An exposed strand edge needs hydrogen-bond partners, while the nonpolar side chains beside it need shelter from water. This site on a bacterial DUF35 domain-containing protein posed both problems for a 75-residue minibinder. Every structure and binding change described here was predicted by computation, not observed in an experiment.

Target sequence: MALIERILHAGDARAWHGTIRLEGVYTAGVAGERWLRGLQAGKIYGTRCPRCRYTYVPARRFCERCLGGLDEGAWVEVGPQGTLLSWTRVYLAPDGSRLAHPRTLGLIRLDGADALFIHDLLDDGTPWAVGIRVEAVFRPAPERVGSLRDLQGFRPIR

Starting binder: GNDDEEEKLYAAMRLAQELAERLRARGINVPLDELAQAFLRLLSEFEPEDDLDVNYTVFQYGDGSVEIVISARKR

Predicted starting complex, target first:
Amino acid sequence: MALIERILHAGDARAWHGTIRLEGVYTAGVAGERWLRGLQAGKIYGTRCPRCRYTYVPARRFCERCLGGLDEGAWVEVGPQGTLLSWTRVYLAPDGSRLAHPRTLGLIRLDGADALFIHDLLDDGTPWAVGIRVEAVFRPAPERVGSLRDLQGFRPIR
Amino acid sequence: GNDDEEEKLYAAMRLAQELAERLRARGINVPLDELAQAFLRLLSEFEPEDDLDVNYTVFQYGDGSVEIVISARKR
Repeated sequence: MALIERILHAGDARAWHGTIRLEGVYTAGVAGERWLRGLQAGKIYGTRCPRCRYTYVPARRFCERCLGGLDEGAWVEVGPQGTLLSWTRVYLAPDGSRLAHPRTLGLIRLDGADALFIHDLLDDGTPWAVGIRVEAVFRPAPERVGSLRDLQGFRPIR
Repeated sequence: GNDDEEEKLYAAMRLAQELAERLRARGINVPLDELAQAFLRLLSEFEPEDDLDVNYTVFQYGDGSVEIVISARKR
């Protein structure tokens, strides 16, 4: 359990509760594997709900808005260009250790997608700003192995 | 590279984005990097393939301060 911020005031707090379900769909199993093979082919796939037209990225098998399944016909290519909506620096590794160098993560709206896509921003000296156009940078095709790092990150479009 | 570490990083950022949006709908603004770091620490306890229910409780105090408690349970 982790605490982001704690300030205690006797008798005056209002509280509300919620849950976010985190599914391992794109971190394990066949669905994640197919999406990663897309990256190996230099493509980013999403899934578009046929009812509400909301396009998820990475690809999902379920539409949370319509509560229905998304099958093979829902898969669509998105990007590889997009618009930077936000960015932040991350100073800790997933194991809680301090990174030697902070990483910059972007929240990117890929062309053709509605859900935000999160990935590294590749520093080329350009100051980051909301609204800049970015493009995906992949490993050279012969070096791709079907992993997340086949997509290296995003850089500004010049 | 190690996809497990990358997947946890991106999952932490996704959770941070989702919570930030829910907080913003209630007029609460918490820096995204603070949420991301908290979720990175939380996810260090789990495997990338785990299905999790990530629970949060938000305490809003009369002086405008906010306390957020997060936890996760493997399904």

The binder's first strand paired with the target between R14 and L22, its first helix lay across target L105 and I118, and its second helix met the target loop around P94. Each mutant was made from, and compared with, the best binder so far, called the template.

## G62E/E67G

Once G62E/E67G was introduced, the predicted interaction strengthened, and this mutant became the template. Binder E67, on the second strand, had rested against target E5 and R6, whereas glycine made no lasting contact. The new E62 sat near the like-charged target D12. Relief of repulsion from target E5 may have helped, but neither substitution was tested alone.

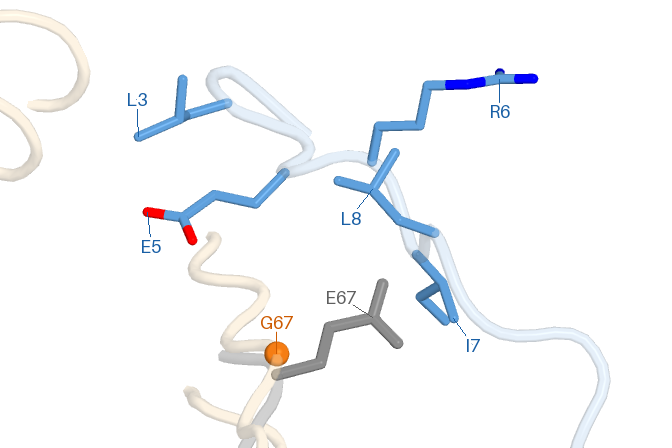
E67G near target E5 and R6, with the old side chain gray, the new residue orange and target residues blue. Here and below, any dashes link polar atoms that lie close in one sampled model; the text counts only contacts that most of the models share.

## L9A

With L9A, the binder was predicted to grip the target far worse. Binder L9, on the first helix, had nestled against target V90, R103 and L105, and the mutant could not be placed reliably. Alanine was probably too short to cover this patch.

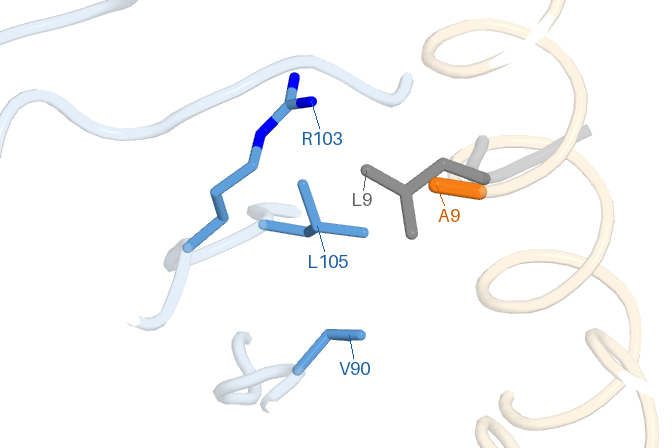
L9A laid onto the template's pose, with target V90, R103 and L105.

## E7L/N55R

With E7L/N55R, modelled binding weakened sharply. On the first helix, leucine kept E7's contact with target L148 but not T27. On the first strand, arginine lost N55's hydrogen bond to target T19, and binder Y10 also lost its bond to target D120. Either substitution could have been responsible.

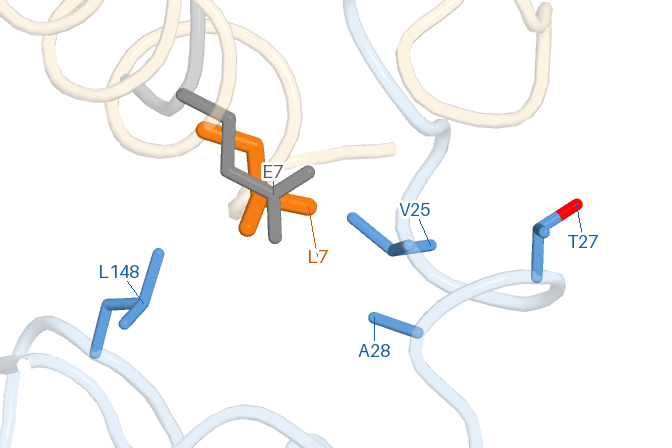
E7L beside target T27 and L148.

## L40K

L40K made the computed interaction much weaker. Binder L40, on the second helix, had leaned on target A93 and P94, and the lysine mutant found no dependable arrangement. A charge probably suited this nonpolar loop surface poorly.

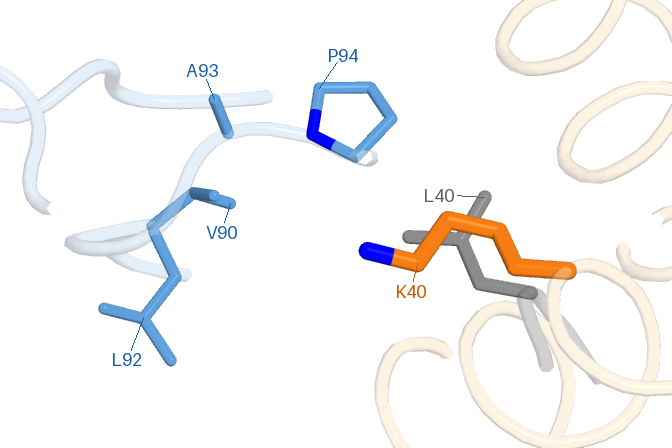
L40K beside target V90, L92, A93 and P94.

## Q37F

With Q37F, the binder's predicted grip was far worse. Binder Q37, also on the second helix, had touched target V90 and L92 while hydrogen-bonding to the Y91 backbone. The mutant's placement was uncertain, perhaps because a rigid ring could not fit where the flexible amide had.

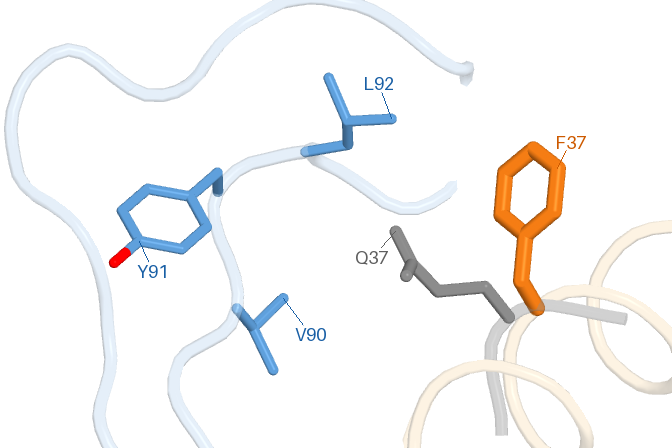
Q37F beside target V90, Y91 and L92.

## L43W

With L43W, predicted binding fell steeply. Tryptophan reached from the second helix to target L22, which leucine had only grazed, but binder A11 lost its own contact with L22 and binder Q17 lost a hydrogen bond to target S86. The extra bulk may have displaced the first helix.

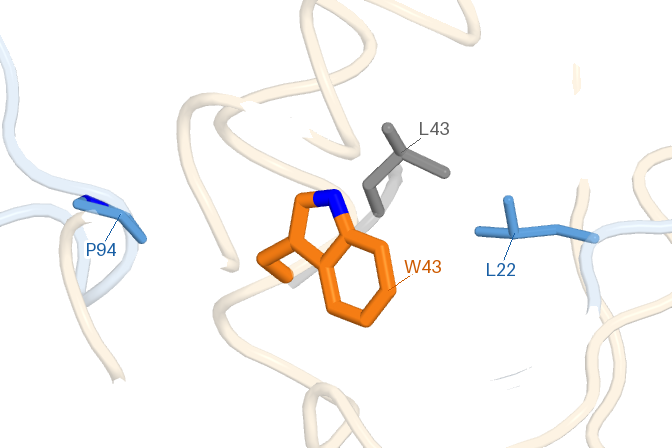
L43W with target L22 and P94.

## L42Y/T57N

Once L42Y/T57N was introduced, the modelled interaction weakened greatly. Tyrosine on the second helix gave up L42's contact with target A2, and asparagine on the first strand lost T57's hydrogen bond to target H17. Both losses plausibly contributed.

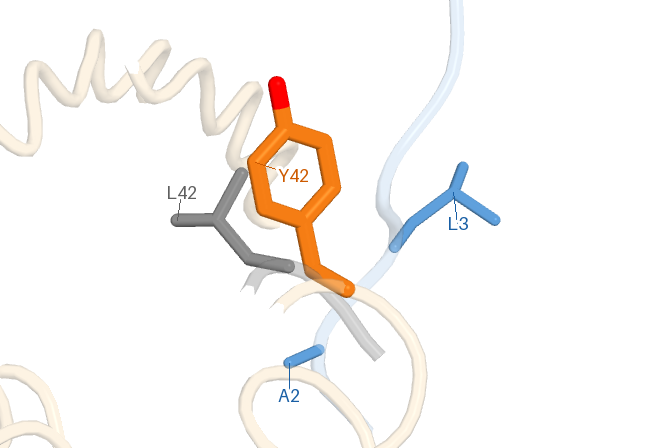
L42Y near target A2 and L3.

## I28A

With I28A, the binder was expected to hold the target far less well, and its placement became unreliable. The binder's loop residue I28 had only brushed target W16, so its interface contacts did not explain the drop.

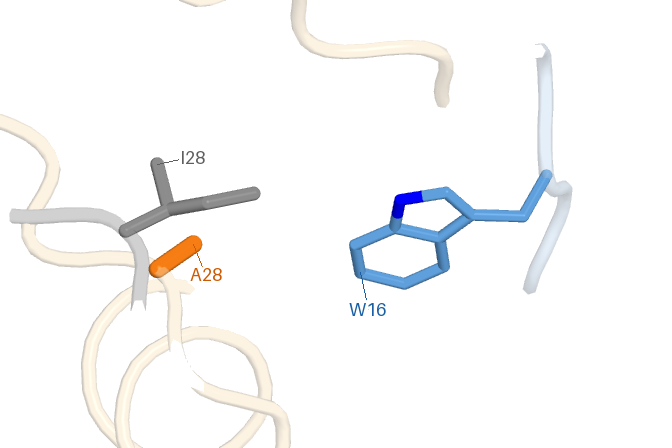
I28A laid onto the template's pose, near target W16.

## Y10N/R26V

With Y10N/R26V, computed binding weakened severely, leaving no trustworthy arrangement. On the first helix, Y10 had covered target L105, I118 and H119 and hydrogen-bonded to D120, while binder R26 had lain against target W16. The shorter replacements probably lacked the necessary reach.

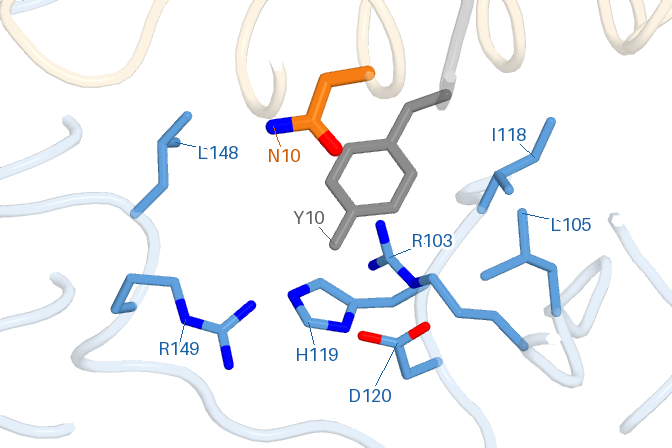
Y10N among target L105, I118, H119 and D120.

## R14I/N55H

Introducing R14I/N55H greatly weakened the predicted interaction. Binder R14 had stretched from the first helix to target Y26 and I118, and binder N55 had bonded to target T19. The mutant could not be positioned with confidence, and the two effects could not be separated.

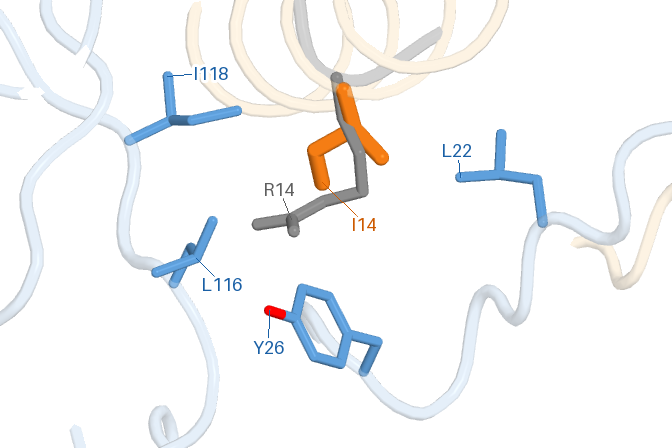
R14I laid onto the template's pose, with target Y26 and I118.

## Y56N/Y61L

With Y56N/Y61L, the modelled grip was much poorer. On the first strand, Y56 had spread over target W16 and G18 through I20, and binder Y61 had met target H9 and A13. Asparagine bonded to the target I20 backbone instead, leucine found no stable partner, and the binder shifted. A new hydrogen bond apparently could not replace broad aromatic coverage.

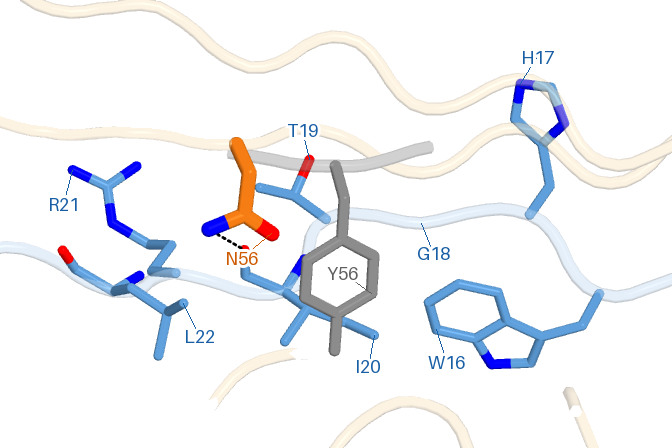
Y56N along target W16 through L22.

## Y10F/I68V

With Y10F/I68V, predicted binding weakened. Phenylalanine preserved the ring's contacts with target L105, I118 and H119 but had no hydroxyl for D120. Binder position 68, on the second strand, remained marginal, making the missing hydrogen bond a plausible cause, although binder Q37 also lost its bond to target Y91.

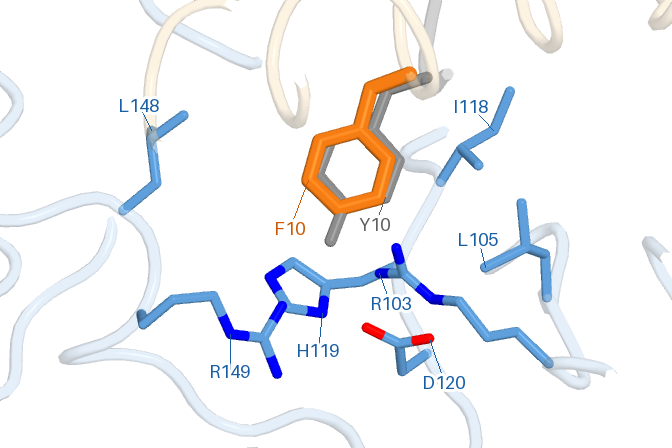
Y10F among target L105, I118, H119 and D120.

## L40I/Q60E

Once L40I/Q60E was introduced, the computed interaction strengthened, and both substitutions joined the template. Isoleucine faced target V90 and L92 where leucine had faced A93 and P94. On the first strand, E60 kept glutamine's hydrogen bonds to target W16 and the R14 backbone. Better nonpolar packing was one possible reason, but the added charge could also have mattered.

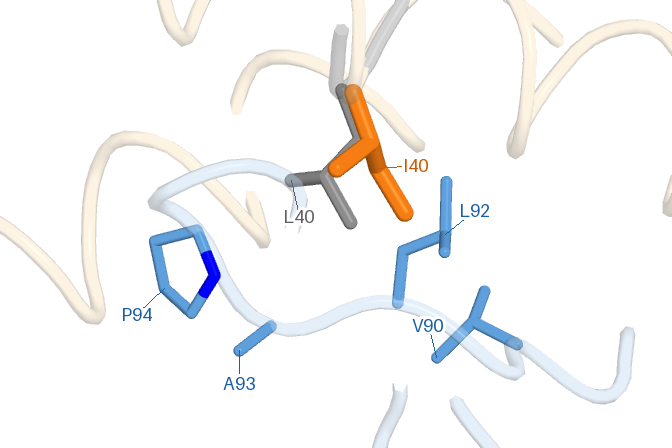
L40I beside target V90, L92, A93 and P94.

## Q37Y

With Q37Y, the binder was predicted to grip far worse. Tyrosine kept the hydrogen bond to the target Y91 backbone and added one to R89, yet binder D3 and Q17 lost bonds to target S147 and S86, respectively. Together with Q37F, this suggested that a ring here disturbed the wider fit, even when it could hydrogen-bond.

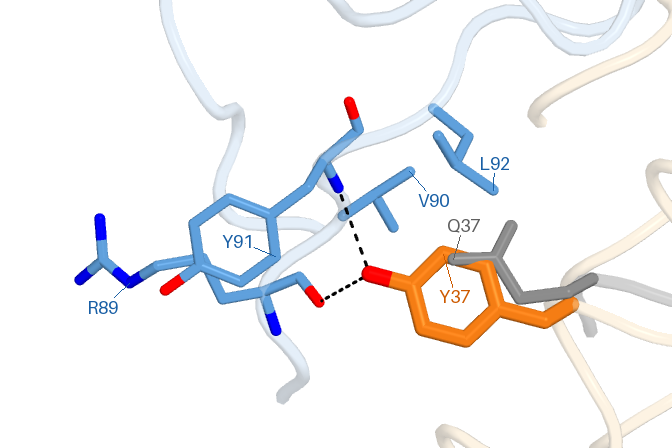
Q37Y beside target R89 through L92.

## L9A/I40A

With L9A/I40A, modelled binding dropped sharply and no reliable placement remained. Binder L9 had covered target R103 and L105, and binder I40 had covered target V90 and L92. Trimming both probably left gaps, though L9A alone had already been very damaging in an earlier template.

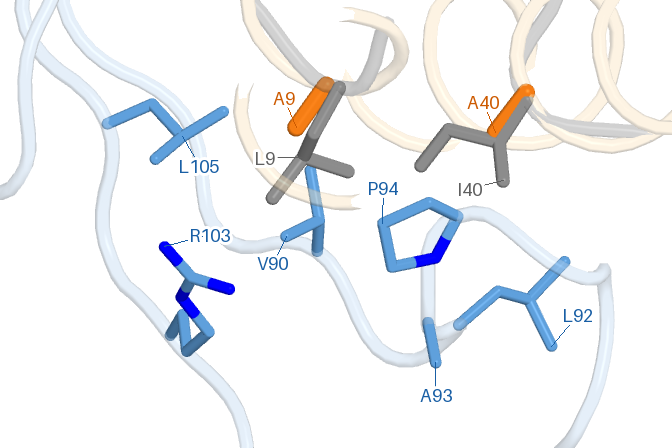
L9A/I40A laid onto the template's pose, with target V90, L92, R103 and L105.

## E7K/R14L

E7K/R14L left the predicted interaction much weaker. Lysine still touched target T27 but lost E7's hydrogen bond to its backbone, along with contacts to target Y26 and L148. Leucine retained R14's contact with target I118. The charge reversal changed more contacts, but its effect was not isolated.

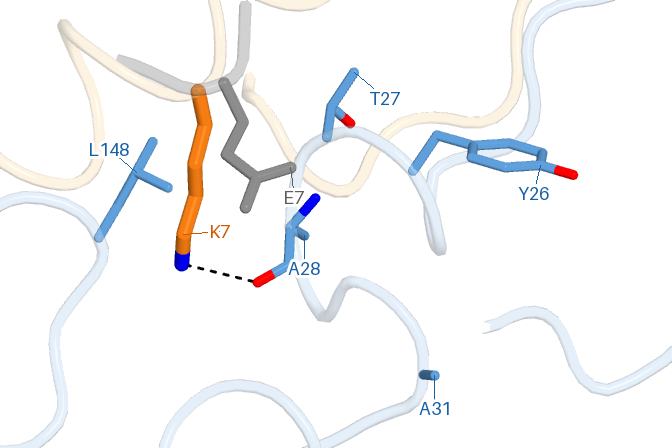
E7K near target Y26, T27 and L148.

## M13F

With M13F, the binder gripped the target better in the model, and this mutant became the template. Phenylalanine, on the first helix, kept methionine's contacts with target W87, T88, L105 and I118 and extended to S86, G106 and L107. The broad ring seemed to fill this hollow more completely.

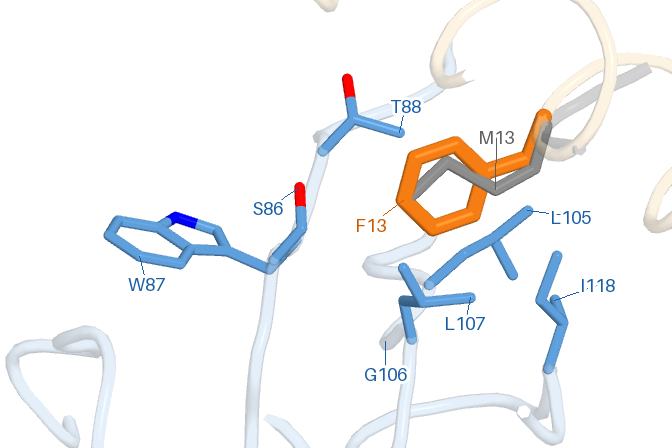
M13F among target S86 through T88, L105 through L107, and I118.

## F13Y/E60V

With F13Y/E60V, computed binding weakened greatly. Tyrosine kept most of phenylalanine's packing and hydrogen-bonded to target S86 and W87, while valine lost E60's bond to target W16. That loss, or the cost of stripping water from the hydroxyl, may have outweighed the new bonds.

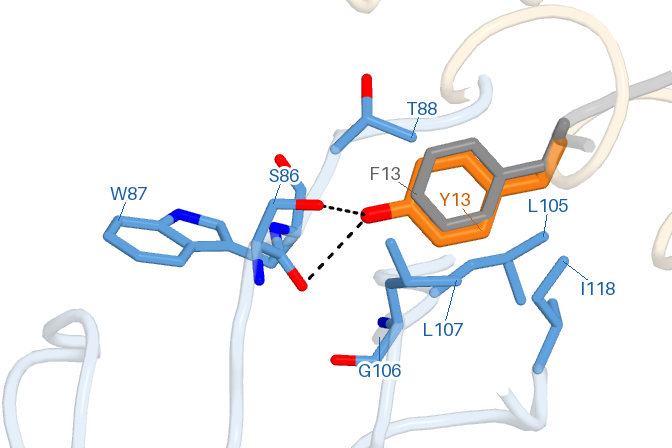
F13Y among target S86, W87, L105 and I118.

## F13Y/E34M

Once F13Y/E34M was introduced, the predicted interaction became far weaker. Here tyrosine touched target T88, V90 and L105, leaving much of the hollow that phenylalanine had occupied. Binder position 34, on the second helix, had no persistent target contact before or after. The hydroxyl was therefore the likelier cause, although F13Y was never tested alone.

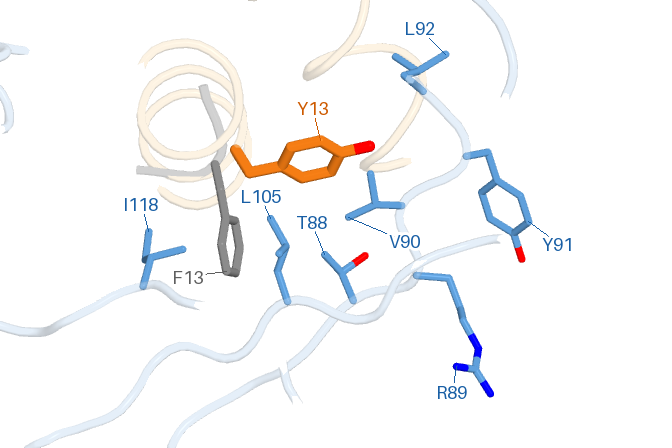
F13Y near target T88, V90 and L105.

## The resulting binder

The best design carried M13F/L40I/Q60E/G62E/E67G. It was predicted to bind far better than the starting binder, with a confidently modelled interface.

Final binder: GNDDEEEKLYAAFRLAQELAERLRARGINVPLDELAQAFIRLLSEFEPEDDLDVNYTVFEYEDGSVGIVISARKR

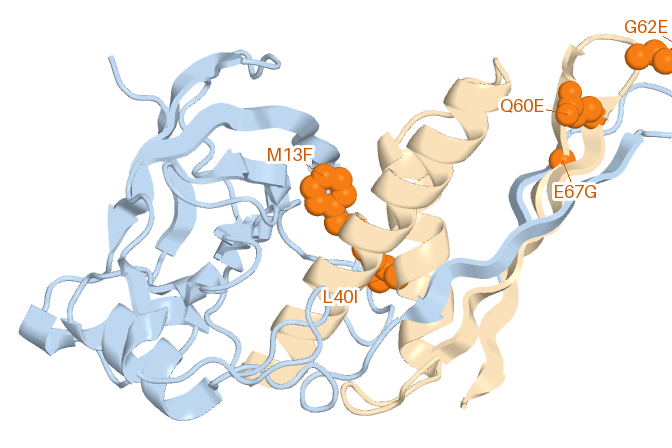
The final complex, with the target pale blue, the binder pale orange and side chains that differ from the start as orange spheres.

The predictions favored a binder that paired with the target's strand edge and covered the adjoining nonpolar surface with closely fitting side chains. On the binder's first helix, that meant leucine at 9, phenylalanine at 13, and tyrosine at 10 with its hydroxyl reaching target D120. On the second helix, it meant flexible glutamine at 37 and a branched nonpolar residue at 40. Less directly, paired substitutions supported keeping binder E7 and R14 on the first helix, and N55, T57 and the aromatic Y56 and Y61 along the strand.

The predictions disfavored alanine at binder positions 9 and 28, lysine at 40, aromatic rings at 37, tryptophan at 43 and, probably, a hydroxyl on the ring at 13. They favored added bulk where it filled available space while preserving the surrounding packing and hydrogen bonds.